# Designing an antibody against YchJ

Our target is YchJ, a UPF0225 family protein from Flavobacteriales. The site spans a helical patch and neighbouring strands and loops, and our binder is an antibody Fv. Nothing here is measured: structures and binding effects alike are computed.

The target: MAHKNIHTVITPEQLMRSRYSAFVLADVDYLQLSQHSSQRLSKKEAKELKLWTKSVTWIRLEVLQTTQGLEDLETGRVEFKAHYLENSRLQVIHENSKFCKENGHWVYLEAI

The starting Fv: VH: DVQLQESGPSLVKPSQTLSLTCSVTGDSDDVLLLSWIRKFPGNRLEYMGYVSQRDNKYYNPSLKSRISITRDTSKNQYYLDLNSVTTEDTATYYCANSFFDYWGQGTLVTVSA VL: DIVLTQSPATLSVTPGNSVSLSCRASQSVNKYLHWYQQKSHESPRLLIKFANERDSGIPSRFSGSGSGTDFTLSINSVETEDFGMYFCQQLYILPTTFGGGTKLEIK

The predicted pose of the binder on its target:
């Protein structure tokens, strides 16, 4: 369930879900495309991220809350939990993430 | 929503391989893990293992090398093979999704001579 | 493997009364414990996830509490449809394991 076209993404939630699919599929090129340019990963960092996301078993994404337009219509926030297995143990990423538009499409900016 | 359904033989002879299929319909793209669980007579539940969308696999050490869990993404089907069965493998077999909020209806498999 | 011990094995109750079911883990499972109801010839039904979160569509008379090693499922004002088997499951460390169950029956 990987998202294949970032230009079909019209909400922060849709972007976050597409990035989650990219983690599941170890699609680091999409993760770079969907990330704000100020957060660009180096080649080394991208390789390390790909190895990490391949080393874990992703279980489920739970979207808890979404907000759009708090500062303007070009920003949004998504609170989520992403559950995965690492070393046979259940782990969770719980994040309230900020999204914005860059060059006409939504991108991930930072954790709040 | 996701729907799961187990299918396969209800009777298997000792020493044979028990083979079951789990068919997934509905929002099948949301099934990242498919797990197999069995319930013995007497209500004891045993987790058997999973296969993930990336073909990561986990098998309960209690089943050692007897178990294989595979999938066919083109058919949205998942398979359980349990080798060298004995009467102690008689149980109701279930498939379930990632956090076990969807279960198949279960299929009783009896291992008998 | 993490052993889950459920008590009591059988609990007899008159409809309208409240009950508590216990699940004790052999080591900490944090909050990663689910509760299920299973009636004869049916699949397990998820009631409570992560110790205290009701699954969608579960009546408010069901509630869960606890963390670490000691967990409780509470059923306030038991109804006739609540009789059956109840299982706990830990999802913290593989293999995920289940308790032996508590049978809730009419007194």
């Amino acid at each position: 369930m990987a998202h294949k076209n970032i230009h079909t993404v019209i909400t922060p939630e849709q972007l976050m879900r597409s990035r989650y699919s990219a983690f599941v599929l170890a699609d680091v090129d999409y993760l770079q495309l969907s990330q704000h340019s100020s957060q660009r990963l180096s080649k080394k960092e991208a390789k390390e991220l790909k190895l990490w996301t391949k080393s874990v078993t992703w279980i489920r994404l739970e979207v808890l809350q979404t907000t759009q337009g708090l500062e303007d219509l070009e920003t949004g926030r998504v609170e989520f939990k992403a559950h995965y297995l690492e070393n046979s143990r259940l782990q969770v990423i719980h994040e309230n993430s900020k999204f914005c538009k860059e060059n006409g499409h939504w991108v991930y900016l930072e954790a709040i | 929503d996701v729907q799961l359904q187990e299918s396969g033989p209800s009777l298997v002879k000792p020493s044979q391989t028990l083979s079951l299929t789990c068919s997934v319909t509905g929002d099948s793209d949301d099934v990242l893990l498919l797990s197999w669980i069995r319930k013995f007579p007497g209500n004891r539940l045993e987790y058997m293992g999973y296969v993930s969308q990336r073909d990561n696999k986990y098998y309960n050490p209690s089943l050692k090398s007897r178990i294989s869990i595979t999938r066919d993404t083109s058919k949205n089907q998942y398979y359980l093979d349990l080798n060298s069965v004995t009467t102690e493998d008689t149980a109701t077999y279930y498939c379930a999704n990632s956090f076990f909020d969807y279960w198949g209806q279960g299929t009783l498999v009896t291992v008998s001579a | 493997d993490i052993v889950l011990t459920q008590s009591p094995a059988t609990l007899s109750v008159t409809p309208g009364n409240s009950v508590s079911l216990s699940c004790r883990a052999s080591q900490s499972v944090n909050k990663y414990l689910h509760w299920y109801q299973q009636k004869s010839h049916e699949s397990p039904r998820l009631l409570i996830k992560f110790a205290n979160e009701r699954d969608s569509g579960i009546p408010s008379r069901f509630s869960g509490s606890g963390s670490g090693t000691d967990f409780t499922l509470s059923i306030n004002s038991v109804e006739t449809e609540d009789f059956g088997m109840y299982f706990c499951q830990q999802l913290y460390i593989l293999p995920t394991t289940f308790g032996g169950g508590t049978k809730l029956e009419i007194k």

Numbering runs sequentially along each chain. Antibody residues are marked heavy or light; unmarked residues are the target's. Each variant is made from, and compared with, the best so far, our working design.

## The rim and the T57 strand

We begin with heavy D29G/light F50D. The aspartate rests against M1, and the phenylalanine grazes E62 and H83. What the pair does, basically, is leave predicted binding about as it was. Neither replacement makes steady contact, suggesting these contacts are dispensable. We keep the starting design.

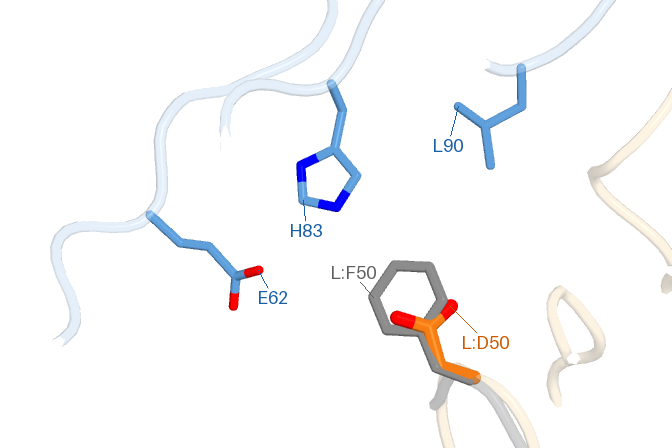
Light F50D near target E62, H83 and L90, with the old side chain gray, the new orange and target residues blue. Here and below, any dashes link polar atoms that lie close in one sampled model; the text goes by what most predictions agree on, which may be fewer bonds.

Next comes heavy Y50E/light Y32L. The heavy tyrosine hydrogen-bonds to T57 and lies against T57 and L85; the light one touches L90. It would seem that this leaves predicted affinity far lower. No reliable binding arrangement emerges, and losing either ring could be responsible.

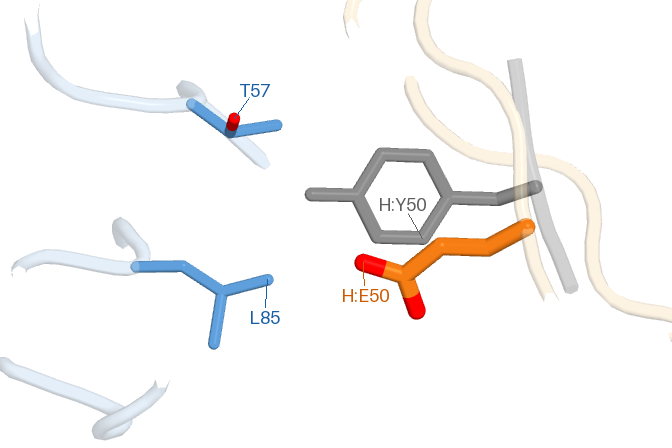
Heavy Y50E with target T57 and L85.

In heavy L33I/D101E, the leucine sits against T57 and the aspartate forms a salt bridge with R60. Should we adopt these, the target is predicted to be held more tightly. Isoleucine only brushes T57, W58 and I59, while glutamate keeps the bridge, so the contacts don't explain the gain. This becomes our working design.

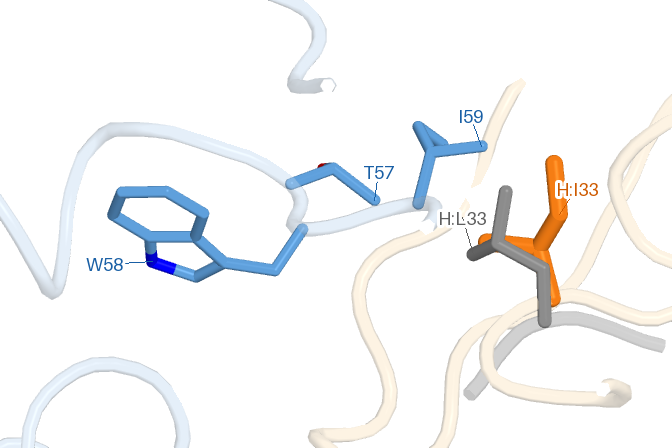
Heavy L33I with target T57, W58 and I59.

## Around I59 and R60

Now take heavy N56M/S98M. The asparagine touches T57; the serine touches I59 and hydrogen-bonds to its backbone. The model reports impaired binding. The methionines contact V56, T57 and I59, but that hydrogen bond goes, and heavy L32 loses W58 and I59. Those losses may outweigh the added hydrophobic surface.

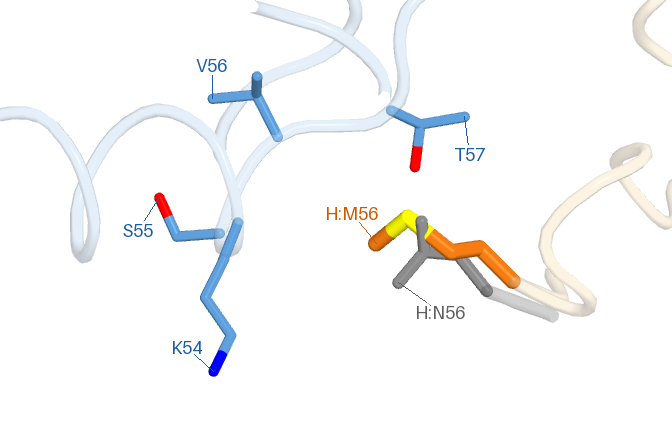
Heavy N56M with target K54, S55, V56 and T57.

Consider heavy D30V/F99L with light Y92S. The aspartate pairs with R60, and the phenylalanine, in CDR-H3, spans I59, R60, H83 and L90. The tyrosine hydrogen-bonds to R89 and joins L90 backbone to backbone. These substitutions are expected to leave affinity roughly intact. Valine still touches R60, leucine keeps R60 and H83, and serine keeps the backbone bond. A new bridge from light K49 to E62 may offset the losses. The working design stands.

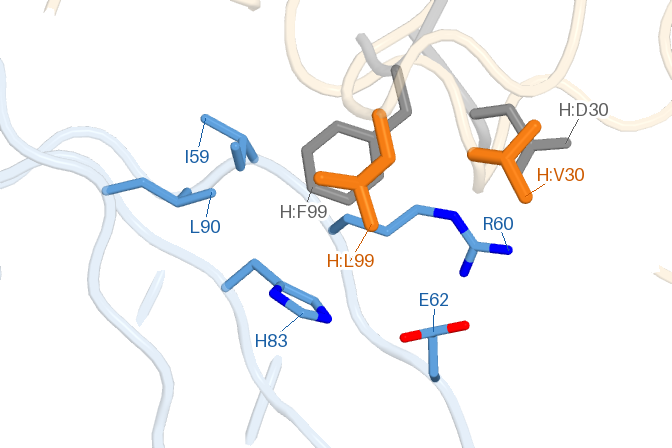
Heavy F99L/D30V with target I59, R60, E62, H83 and L90.

Heavy S98V/light F50R replaces the serine bonded to I59 and a ring that skims H83. In the prediction, this sequence binds far more loosely, with no dependable placement on the target. Valine cannot donate a side-chain hydrogen bond, and arginine adds positive charge near a basic surface; either might contribute.

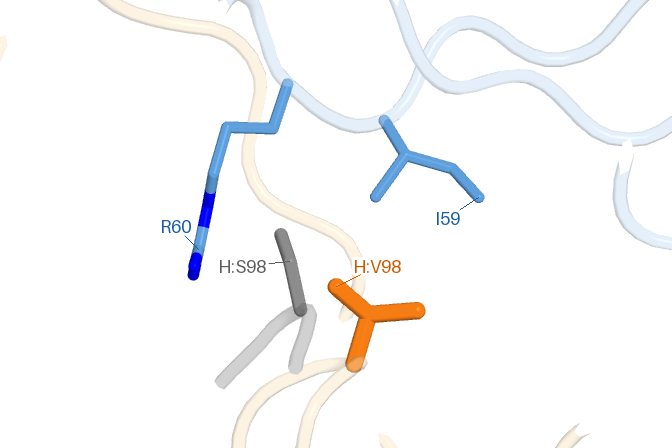
Heavy S98V with target I59 and R60.

Heavy S98G with light Y92K/L94I changes that serine, the tyrosine on R89, and a leucine against L85 and S88. The predicted effect is to reduce binding. Glycine scarcely reaches I59, isoleucine loses L85, and lysine sits near R89, where like charges probably repel.

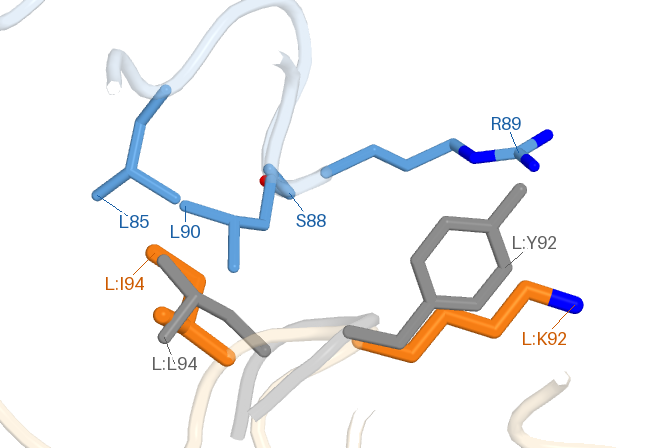
Light Y92K/L94I with target L85, S88, R89 and L90.

With heavy D30E/F99E, we change the aspartate paired with R60 and the ring spanning I59 to L90. Computed affinity appears to end up lower. Heavy E99 bridges to R60 and hydrogen-bonds to H83, but loses L90, and heavy E30 makes no steady contact. The new polar bonds may not repay the cost of stripping water from a charge.

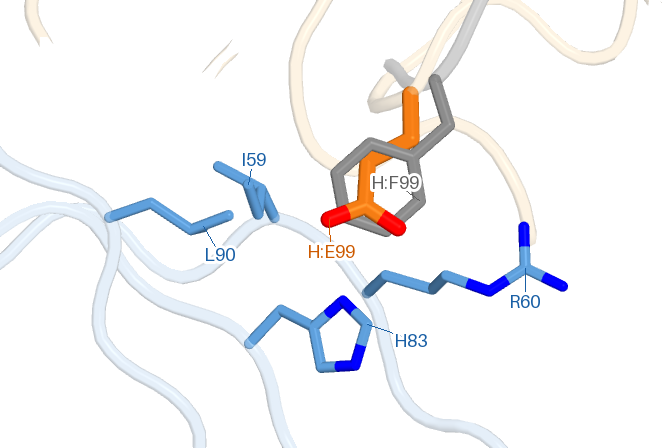
Heavy F99E with target I59, R60, H83 and L90.

## The arginines and the S88 loop

Heavy E101Q/light I93N alters the glutamate bridging to R60 and an isoleucine resting on R89. Adopt these, and the modelled hold becomes much weaker. Asparagine hydrogen-bonds to R89, but glutamine has no lasting contact. Since glutamine has glutamate's shape without its charge, the lost bridge is a likely cause, though it isn't isolated.

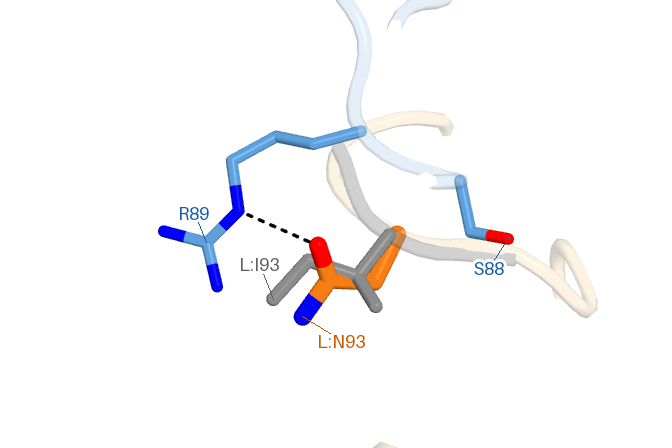
Light I93N with target S88 and R89.

Heavy S98I/light I93E again changes the serine at I59 and the isoleucine on R89. The model's answer is poorer binding. Glutamate gains a bridge to R89, but heavy I98 hardly meets I59, and heavy L32 loses Y20, W58 and I59. Disruption on the heavy side may outweigh the bridge.

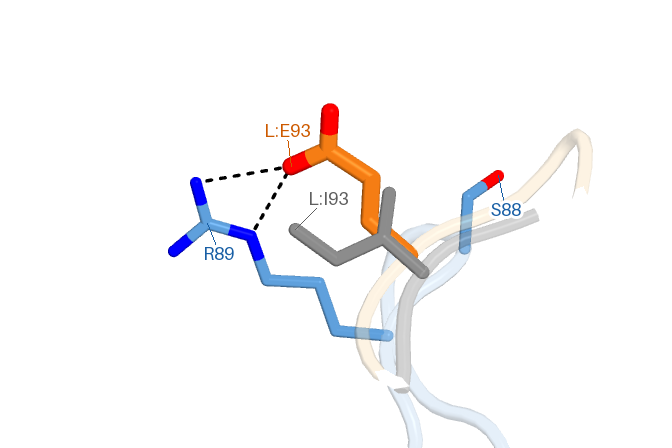
Light I93E with target S88 and R89.

Now consider heavy L32E with light Y92D/I93L. The leucine lies against Y20, W58 and I59, and both light residues contact R89. Together these are expected to raise affinity. Light D92 bridges to R89 and keeps the backbone bond to L90, while light L93 covers S88 and R89. Heavy E32 retains only I59, and heavy S98 loses its I59 contacts, so that hydrogen bond is apparently not essential. Better pairing along the loop may compensate. We carry all three forward.

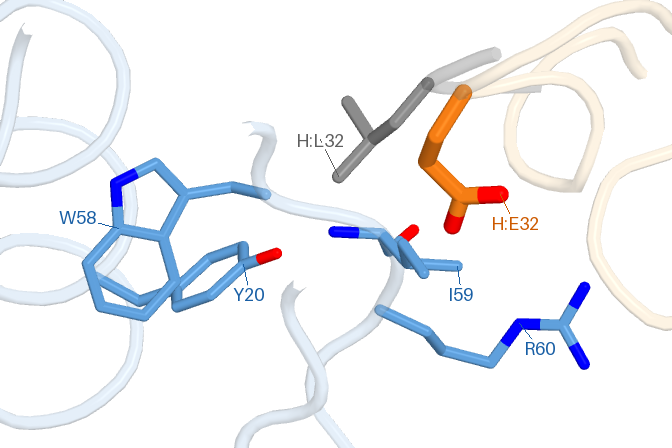
Heavy L32E with target Y20, W58, I59 and R60.

Light L91V/D92N changes a leucine grazing L90 and the aspartate just paired with R89. The resulting sequence is predicted to bind more loosely. Valine still grazes L90 and asparagine keeps the backbone bond, but the bridge disappears, as does heavy F99's contact with L90. That points toward the charge mattering, without proving it.

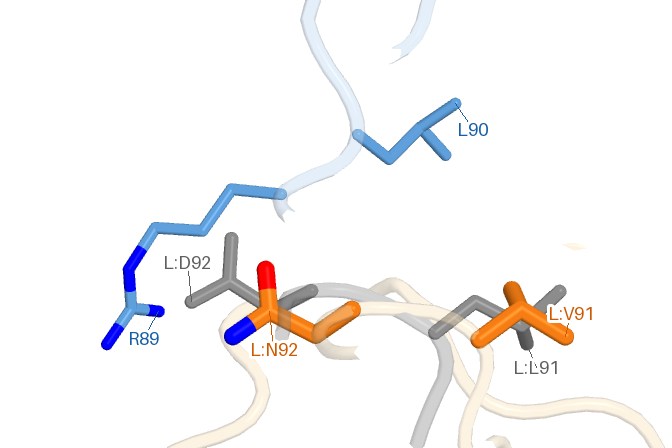
Light D92N/L91V with target R89 and L90.

## The faces under CDR-H2 and CDR-L3

In heavy S52Q/R54W, the serine brushes T57 and the arginine lies against V24 and L25. Predicted binding stays basically as it was. Glutamine hydrogen-bonds to W58's backbone, and tryptophan covers the same two residues as arginine, suggesting this patch tolerates different chemistry. We adopt neither.

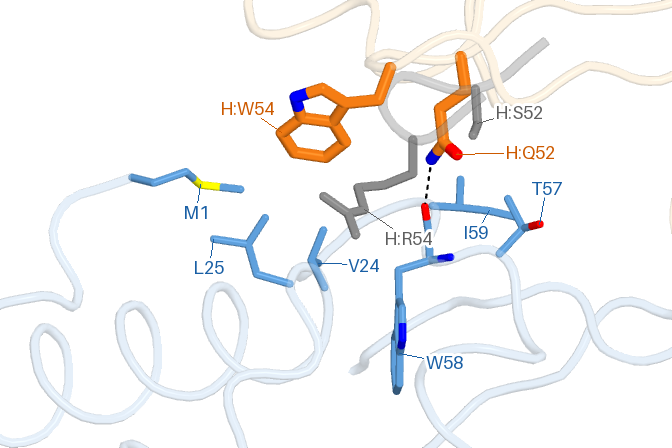
Heavy R54W/S52Q with target M1, V24, L25, T57, W58 and I59.

Heavy Y50L/F99I replaces the ring on T57 and L85 and the ring across I59, R60, H83 and L90. This seems to leave modelled affinity far lower. Leucine just reaches L85, and isoleucine keeps only R60. The smaller side chains probably leave both surfaces underfilled.

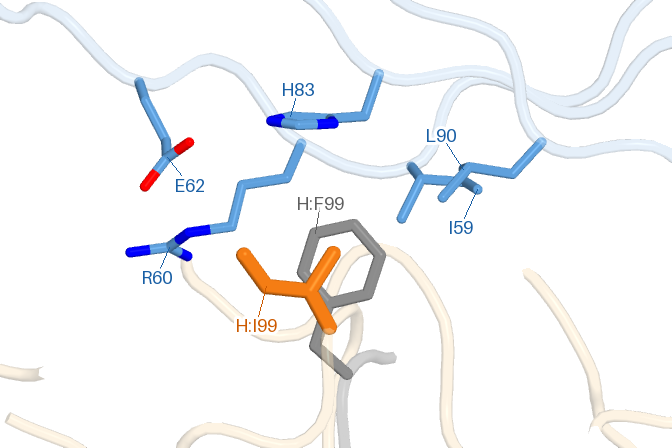
Heavy F99I with target I59, R60, E62, H83 and L90.

Light L93F/L94F changes the leucines covering L85, S88 and R89. Should we take these, the target is expected to be held more weakly. Light F93 loses S88, while light F94 preserves the old contacts. The extra bulk may fit the loop poorly, though the contacts say little.

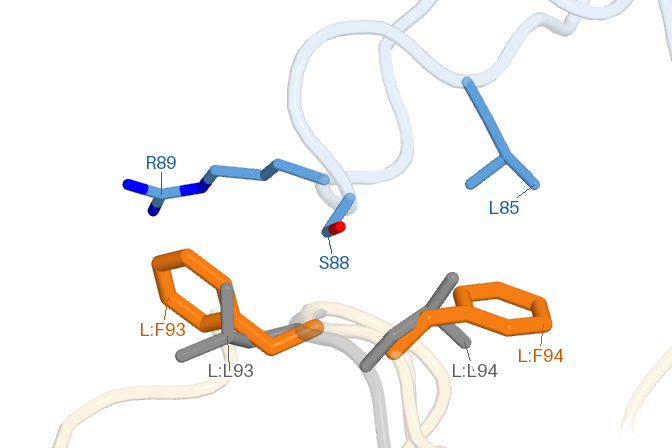
Light L94F/L93F with target L85, S88 and R89.

Next is heavy N56Y/Y58N with light L93D. The heavy residues skim V56, T57 and S88; the leucine covers S88 and R89. The model returns severely impaired binding. The new tyrosine touches T57, but heavy Y50 loses its hydrogen bond there, and aspartate gives up S88 without bridging to R89. These modest changes don't readily explain so large a drop.

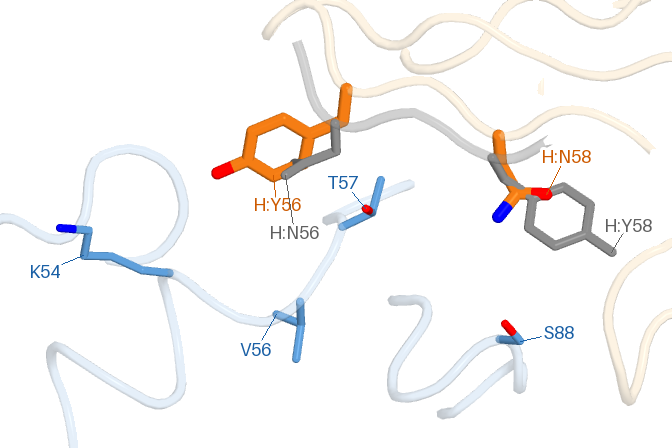
Heavy N56Y/Y58N with target K54, V56, T57 and S88.

Heavy N56K/light Y32N changes the asparagine grazing V56 and T57 and the tyrosine on L90. The pair is expected to increase affinity. Lysine lies along V56 and T57 and hydrogen-bonds to the backbones of K54 and V56, while light N32 still touches L90. Lysine's reach to those carbonyls is a plausible reason, though the pair shares the credit. We keep both.

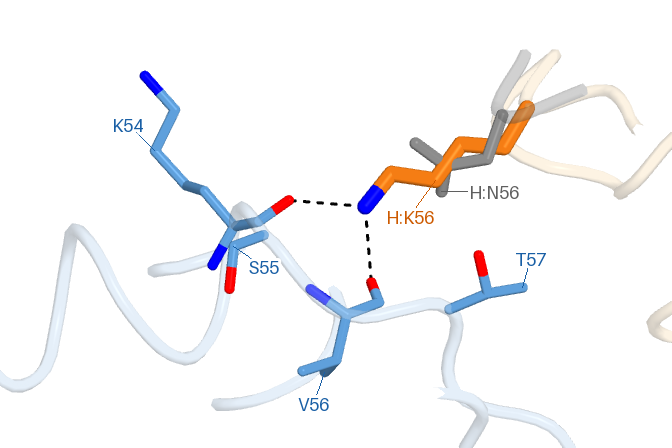
Heavy N56K with target K54, S55, V56 and T57.

## What this target wants

That variant is our best overall, with a confidently modelled interface and predicted binding far better than the start. It carries heavy L32E/L33I/N56K/D101E and light Y32N/Y92D/I93L.

The final Fv: VH: DVQLQESGPSLVKPSQTLSLTCSVTGDSDDVEILSWIRKFPGNRLEYMGYVSQRDKKYYNPSLKSRISITRDTSKNQYYLDLNSVTTEDTATYYCANSFFEYWGQGTLVTVSA VL: DIVLTQSPATLSVTPGNSVSLSCRASQSVNKNLHWYQQKSHESPRLLIKFANERDSGIPSRFSGSGSGTDFTLSINSVETEDFGMYFCQQLDLLPTTFGGGTKLEIK

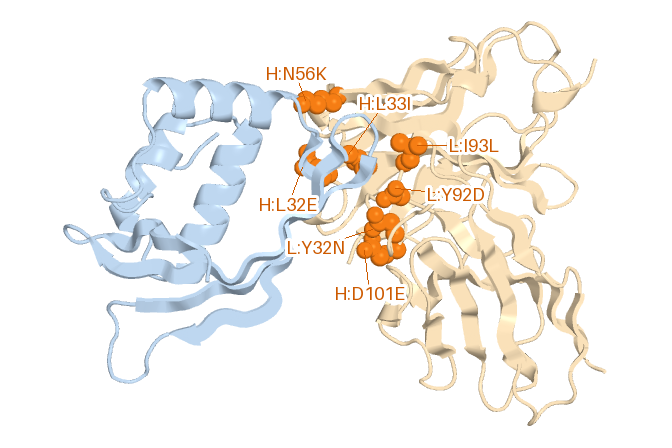
The final complex, target pale blue and binder pale orange, with side chains that differ from the start as orange spheres.

The predictions favor acids facing the target's basic residues: heavy E101 at R60 and light D92 at R89, alongside the unchanged light E53 at K81. They favor aromatic cover from heavy Y50 over T57 and L85, and from heavy F99 over I59, R60, H83 and L90, although one variant tolerates leucine at heavy 99. Leucines at light 93 and 94 suit the S88 loop, where light 92 and 94 supply backbone hydrogen bonds. At heavy 56, a long donor such as lysine can reach the target's backbone.

The predictions argue against neutralizing heavy E101 or light D92, placing lysine beside R89, losing the heavy Y50 ring, enlarging the two light leucines, or replacing heavy S98. Because every variant combines substitutions, each preference remains an inference.